Designing a nanobody against an Hpt domain

The chemical problem at this site is a largely helical surface where leucines, a methionine and a tyrosine lie among charged and polar side chains. A binder has to cover the greasy parts while leaving the polar groups either a partner or access to water. The target is an Hpt domain-containing protein from Alphaproteobacteria. All structures and outcomes here are computed, so experiments might tell a different story.

Target sequence: MVAEFSNPHIPTGDAPLFDLNHLQRYTGEDADLQKELLSLMIEQAERCLGLMMIAQERSDWRTAVHTLKGAARGVGAFALGDLCDQAEELPDIAWPGARVKIKYGIAATREAFGDLAG

Starting nanobody: QVQLQESGGGLVQAGGSLRLSCAVSGSIIRILLMGWYRQAPGKQREFVASISIAGIINYRDSVKGRFTISRDNAKNTVYLQMNSLKPEDTAVYYCNAEIIRLTELPEWGSYWGQGTQVTVSS

Structure prediction before any mutation:
């Protein structure tokens, strides 16, 4: 059974949409590097969402979601990472709902990045 | 594929020094963080030191002042200079790197070397 979200337009739970301190573990105050890493994450998220849209086998779904999870957690986008963790092992009947949640999660995460992503 | 290769381990007397190296090879966009962990027999792997792409350095408290981590970006290599070695530093030392790989779908991942033995005799 897939856990319900109270607001499908934003990720739920305690994890932050974006933890700049986590990103700063790599970058310190280097704004150009921060922009590069955040932009790479967003590009990756859009590619993974596209793969989720065409996935037919659980292995394809799992790979796409797992890849997005890693990128999100890598930059400090922990709420999106948690959404991906929740979606990773979902049965195919739950995939349409998960795609919607992750799409909105990506949008909310991009907004949380603000001017840092450029 | 990404590979990490440690070197520089060995047997040394207490109070001595060793310098570990870890070279990263493969198709890499960025190496975000490089570091060292160690594992003594029967114990969990523990953090030793790390250095980020921007030069941010962290040490385990018990090695501060004795160990120095450094990074050569041209060679994709991290070094751990270990001075004033003690018997409790005896462990297998593992290199770790957090990397964005160059693939059709760039991948963020954490990669480990196979380890190098450091033995400090009393």
């Amino acid at each position: 059974m897939v856990a319900e979200f109270s607001n499908p337009h934003i990720p739920t739970g305690d994890a932050p949409l974006f933890d700049l301190n986590h990103l700063q573990r790599y970058t310190g105050e280097d704004a150009d590097l921060q922009k590069e890493l955040l932009s790479l994450m967003i590009e990756q998220a859009e590619r993974c969402l596209g793969l989720m849209m065409i996935a037919q086998e659980r292995s394809d779904w799992r790979t796409a979601v797992h890849t997005l999870k890693g990128a999100a957690r890598g930059v400090g986008a922990f709420a999106l990472g948690d959404l991906c963790d929740q979606a990773e092992e979902l049965p195919d009947i739950a995939w349409p709902g998960a795609r919607v949640k992750i799409k909105y999660g990506i949008a909310a995460t991009r907004e949380a990045f603000g001017d840092l992503a450029g | 594929q990404v590979q990490l290769q440690e070197s520089g381990g060995g047997l040394v007397q207490a109070g001595g020094s060793l310098r570990l190296s870890c070279a990263v090879s493969g198709s890499i966009i960025r190496i975000l963080l490089m570091g060292w962990y160690r594992q003594a027999p029967g114990k969990q792997r523990e953090f030793v030191a790390s250095i980020s792409i921007a030069g941010i350095i962290n040490y385990r408290d018990s090695v501060k002042g004795r160990f120095t981590i450094s990074r050569d970006n041209a060679k994709n290599t991290v070094y751990l200079q270990m001075n004033s070695l003690k018997p409790e530093d005896t462990a297998v030392y593992y290199c770790n790197a957090e990397i964005i790989r160059l693939t059709e779908l760039p991948e963020w991942g954490s990669y480990w070397g196979q380890g190098t033995q450091v033995t400090v005799s009393s």

Numbering runs sequentially along each chain, without an antibody scheme. Each design is built from and compared with the parent sequence, meaning the best one so far.

The first design changes R to T at position 30 in CDR1 and E to P at position 98 in CDR3, giving a large loss in predicted affinity. In the parent, R30 forms a salt bridge with target E36, while E98 pairs with target R25 and hydrogen bonds to target Y26. The variant cannot be placed reliably. Both charges disappear and proline also restricts the backbone, so either change could be responsible.

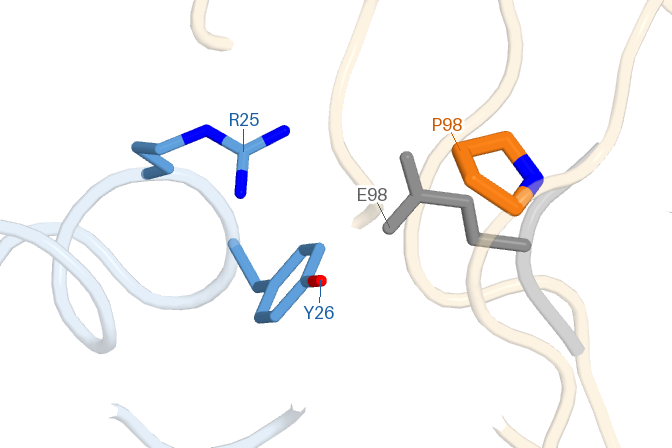
E to P at position 98, overlaid on the parent's pose, with the old side chain gray, the new one orange and target R25 and Y26 blue. Each close-up shows one of several predicted models, with close polar atoms joined by dashes; the text follows the consensus of the predictions, so the two can differ.

After I to M at position 53 in CDR2 and S to Q at position 110 in CDR3, the modelled interface is plausibly more stable. I53 touches target Y26, whereas the longer, flexible methionine also reaches target L33 and L37. Position 110 makes no lasting contact either way. Better hydrophobic coverage is a reasonable explanation, although the changes are not tested separately. Both enter the parent sequence.

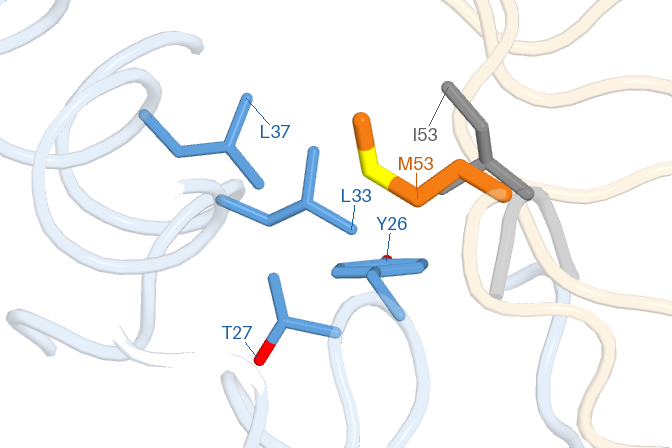
I to M at position 53, beside target Y26, T27, L33 and L37.

With L to V at position 105 in CDR3, predicted binding is impaired. Leucine lies against target R47, L51 and T67. Valine meets target Q44 and R47, and the nanobody shifts. The shorter side chain probably cannot span the same patch, and leucine stays.

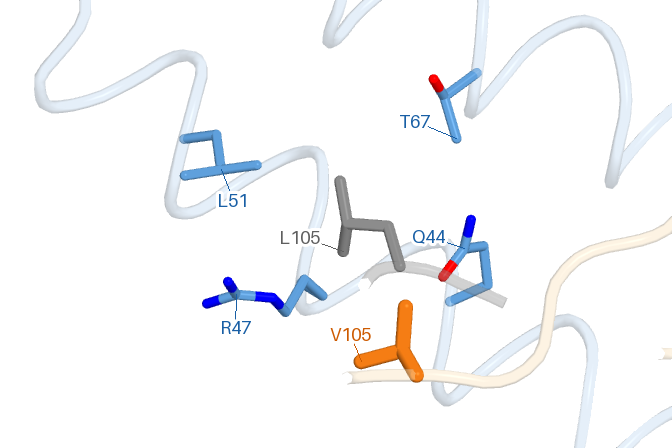
L to V at position 105, with target Q44, R47, L51 and T67.

Changing M to S at position 53 lowers predicted affinity. Serine hydrogen bonds to the backbone of target Y26 but gives up methionine's packing against target Y26, L33 and L37. New contacts from binder R30 to target L33 and binder I100 to target L40 do not make up the difference. Nonpolar reach seems worth more here than an extra hydrogen bond.

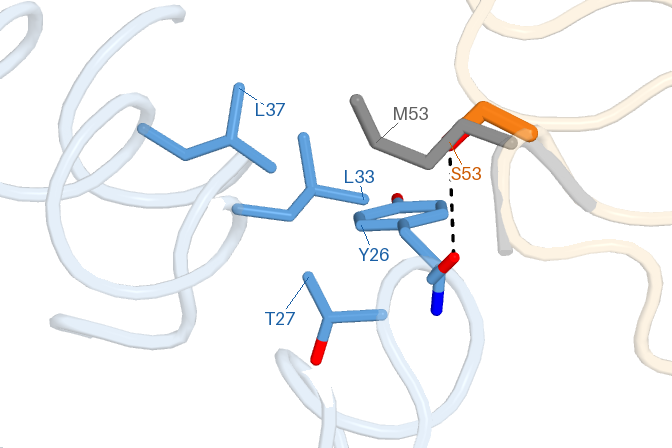
M to S at position 53, with target Y26, T27, L33 and L37.

The interface after L to I at position 32 in CDR1 is predicted to be far less stable. Both isomers touch target Y26 and L37, but the binding position moves. Binder W108 loses target L40 and M41 and meets Y26, while binder I100 and P106 pick up target L40 and R47, respectively. Branching closer to the backbone may disturb the fit well beyond this residue.

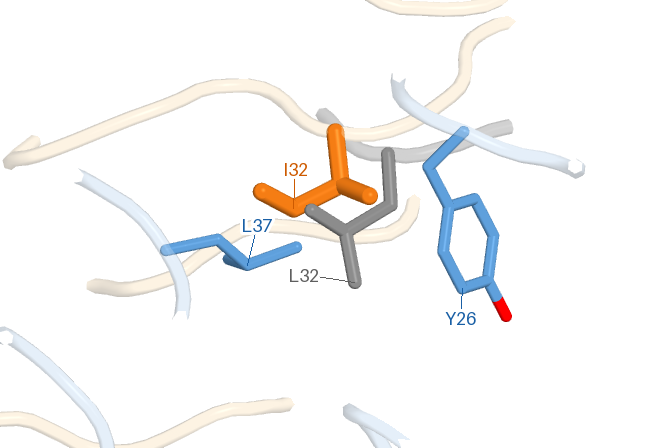
L to I at position 32, next to target Y26 and L37.

Under S to F at position 52 in CDR2, modelled binding is severely impaired. Serine sits against target Y26 and hydrogen bonds to its backbone. Phenylalanine touches target R25 and Y26 but cannot supply that bond, and binder L33 loses its contact with Y26. The ring probably crowds a spot suited to a small hydroxyl group.

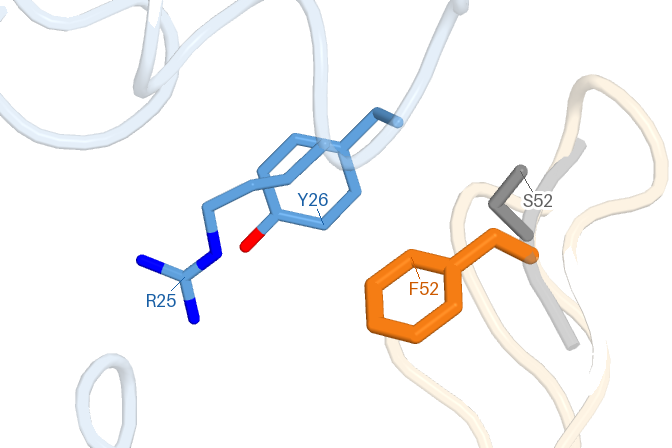
S to F at position 52, with target R25 and Y26.

Combining A to E at position 54 with N to L at position 58, both in CDR2, brings a large predicted affinity loss. A54 shares a backbone hydrogen bond with target Y26 and rests against target T27, while N58 has no steady partner. No dependable complex emerges. A larger, charged residue may fit poorly where the backbones meet, but the effect of position 58 cannot be separated out.

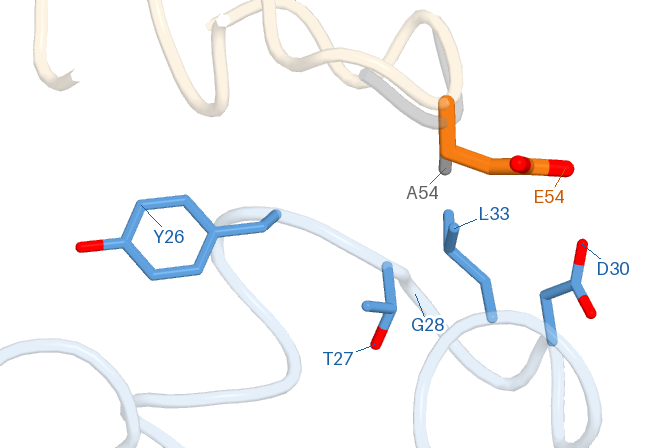
A to E at position 54, near target Y26, T27, G28, D30 and L33.

With M to R at position 53 and E to L at position 98, the computed interface is plausibly much less stable. The parent's methionine covers target Y26, L33 and L37, and its glutamate hydrogen bonds to Y26. The variant's placement is uncertain. Putting charge on a greasy patch and removing a polar partner could each be costly.

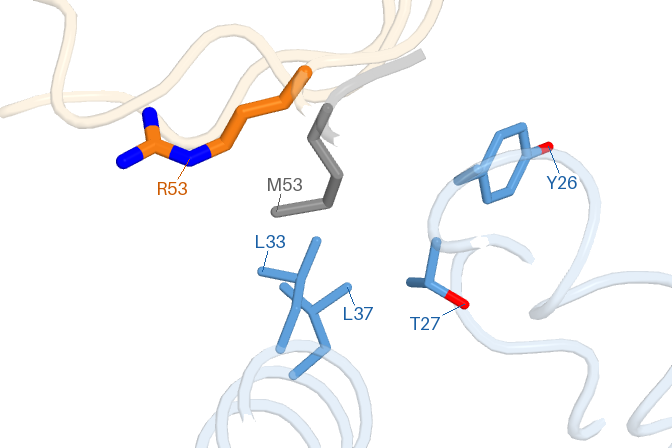
M to R at position 53, with target Y26, T27, L33 and L37.

For S to D at position 52, binding is predicted to be greatly impaired, and no convincing arrangement is found. Serine can donate a hydrogen bond to the backbone of target Y26, which charged aspartate cannot do. Together with the phenylalanine result, this suggests a need for a small, neutral donor.

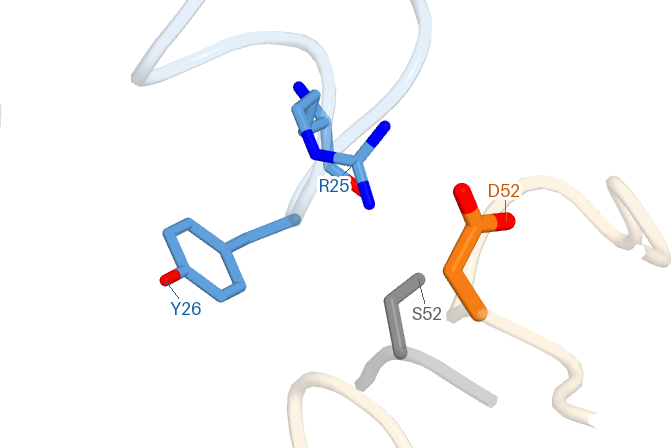
S to D at position 52, beside target R25 and Y26.

The design with L to F at position 33 in CDR1 and I to A at position 100 in CDR3 shows a steep drop in predicted affinity. Binder L33 normally leans on target Y26, and I100 only grazes target L37 and L40. Without a reliable structure for the variant, crowding by the ring and lost support from isoleucine both remain possible.

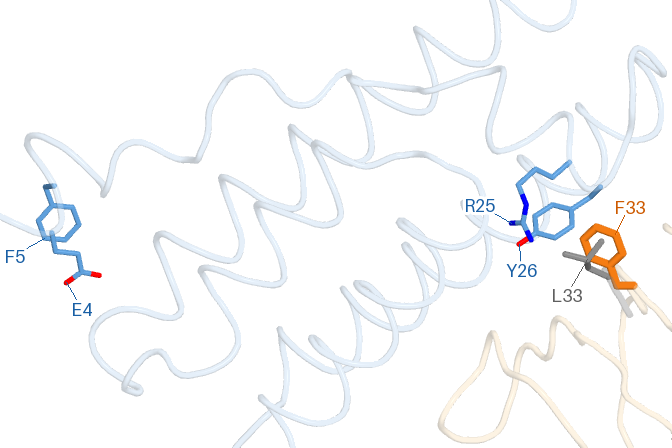
L to F at binder position 33, with target E4, F5, R25 and Y26.

After A to M at position 97 in CDR3, the modelled interface is plausibly about as stable as before. Neither residue holds a steady contact with the target, although the nanobody's placement shifts. The parent sequence keeps alanine.

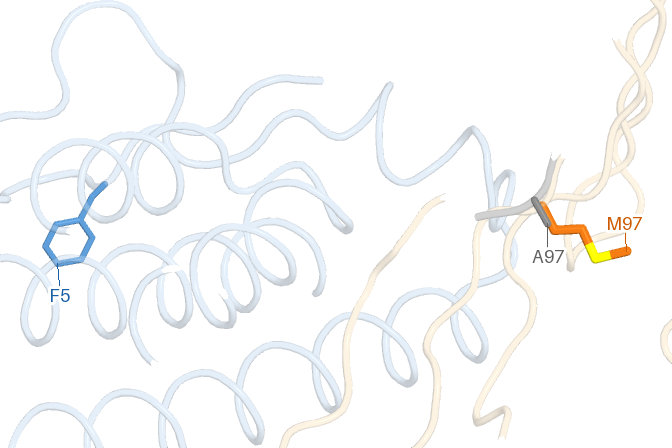
A to M at position 97, with target F5.

With E to Q at position 107 in CDR3, predicted binding is improved. Glutamate merely brushes target Q44, whereas glutamine lies against target T67 and hydrogen bonds to it. The neutral amide is probably easier to bury, and it can donate as well as accept hydrogen bonds. Q107 is carried forward.

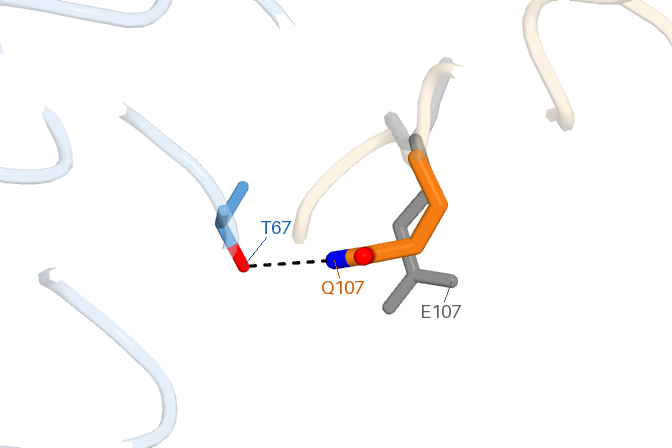
E to Q at position 107, with target T67.

Changing E to R at position 104 and P to V at position 106, both in CDR3, yields a gain in predicted affinity. Valine keeps proline's backbone hydrogen bond to target Q44 and adds packing against that residue. Binder Q107 loses its packing against target T67 but retains the hydrogen bond. Position 104 has no steady partner before or after, yet its charge reversal could still matter, so neither change gets sole credit. Both join the parent sequence.

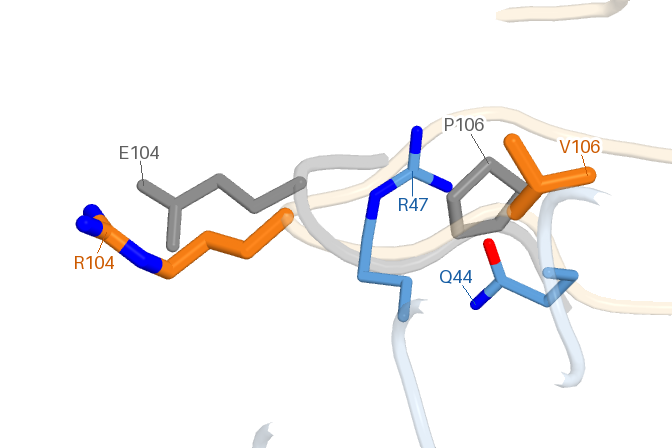
P to V at position 106 and E to R at position 104, with target Q44 and R47.

The interface after W to R at position 108 in CDR3 is expected to be far less stable. Tryptophan spreads across target F5, L40, M41, G70, A71, G74 and V75, where the small helical residues likely leave room for its broad ring. The arginine variant has no trustworthy placement, consistent with a charge being unwelcome in this nonpolar hollow.

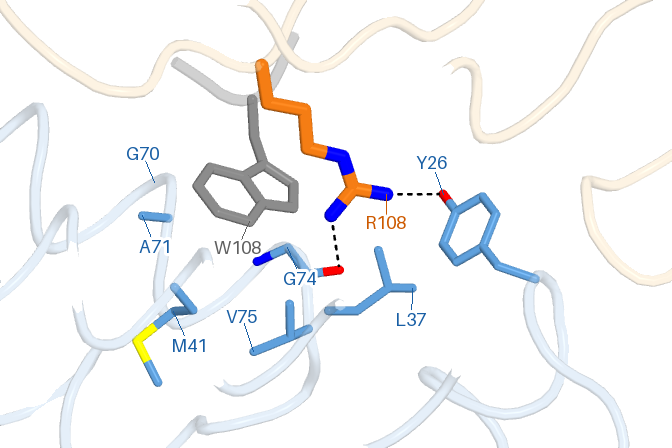
W to R at position 108, among target Y26, L37, M41, G70, A71, G74 and V75.

Under L to F at position 32 and Y to F at position 111 in CDR3, computed binding is strongly impaired. L32 fits against target Y26 and L37, Y111 has no persistent contact, and the variant's position is unresolved. The earlier isoleucine result makes position 32 a suspect, though losing the tyrosine hydroxyl may contribute.

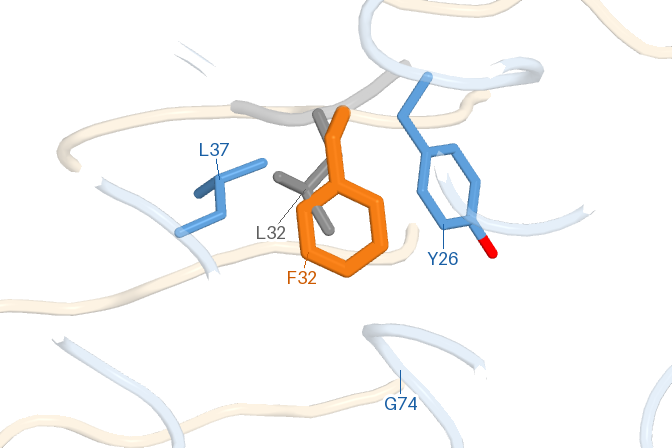
L to F at position 32, with target Y26, L37 and G74.

Pairing I to V at position 100 with Y to M at position 111 produces a large predicted affinity loss. Position 100 loses its faint touch on target L37 and L40, and position 111 still has no steady partner. Elsewhere, binder L102 gains contact with target L40, and binder Q107 loses its hydrogen bond to target T67. These modest differences do not fully explain so large a loss.

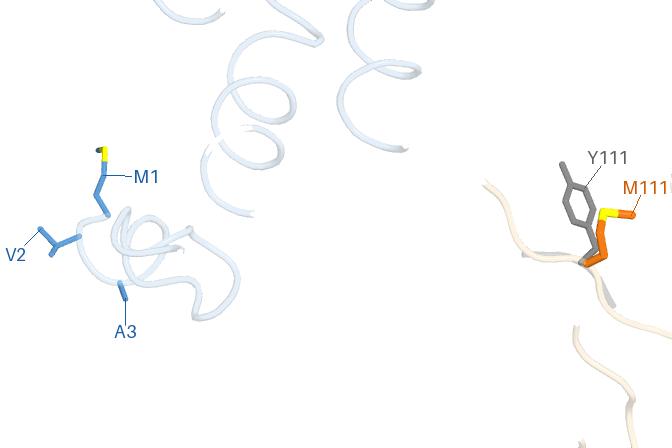
Y to M at position 111, with target M1, V2 and A3.

The best design overall carries M53, R104, V106, Q107 and Q110. It is predicted to bind far better than the starting nanobody, and its interface is modelled with confidence.

Final sequence: QVQLQESGGGLVQAGGSLRLSCAVSGSIIRILLMGWYRQAPGKQREFVASISMAGIINYRDSVKGRFTISRDNAKNTVYLQMNSLKPEDTAVYYCNAEIIRLTRLVQWGQYWGQGTQVTVSS

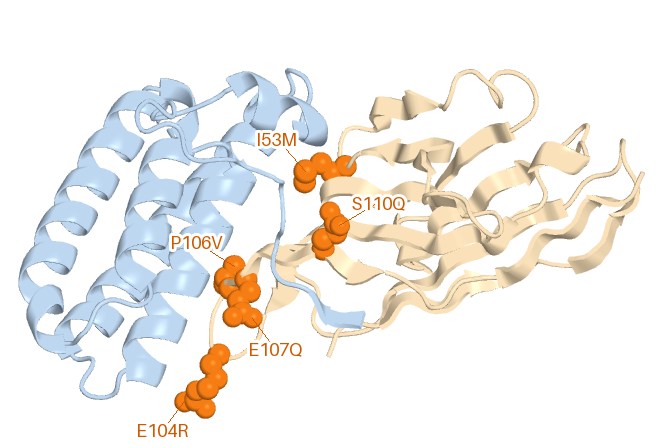
The whole final complex, with the target pale blue, the binder pale orange and side chains that differ from the start as orange spheres.

The predictions favor a binder that closely surrounds target Y26 and fills the nonpolar hollow nearby. On the binder, that means leucine at 32, a small hydrogen bond donor such as serine at 52, a long nonpolar side chain such as methionine at 53, and tryptophan at 108. Along CDR3, they favor leucine's reach at 105 and a neutral amide at 107, with the backbone at 106 bonded to target Q44. The best design also keeps binder L33 and A54 against target Y26, and salt bridges from binder R30 and E98 to target E36 and R25, although these positions are only altered alongside others.

The changes to avoid, by these predictions, are bulk or charge at 52, branching near the backbone at 32, shorter side chains at 53 or 105, and charge at 108. Binder I100 and Y111 also deserve caution, since every paired change involving them fares badly despite their scant contact with the target.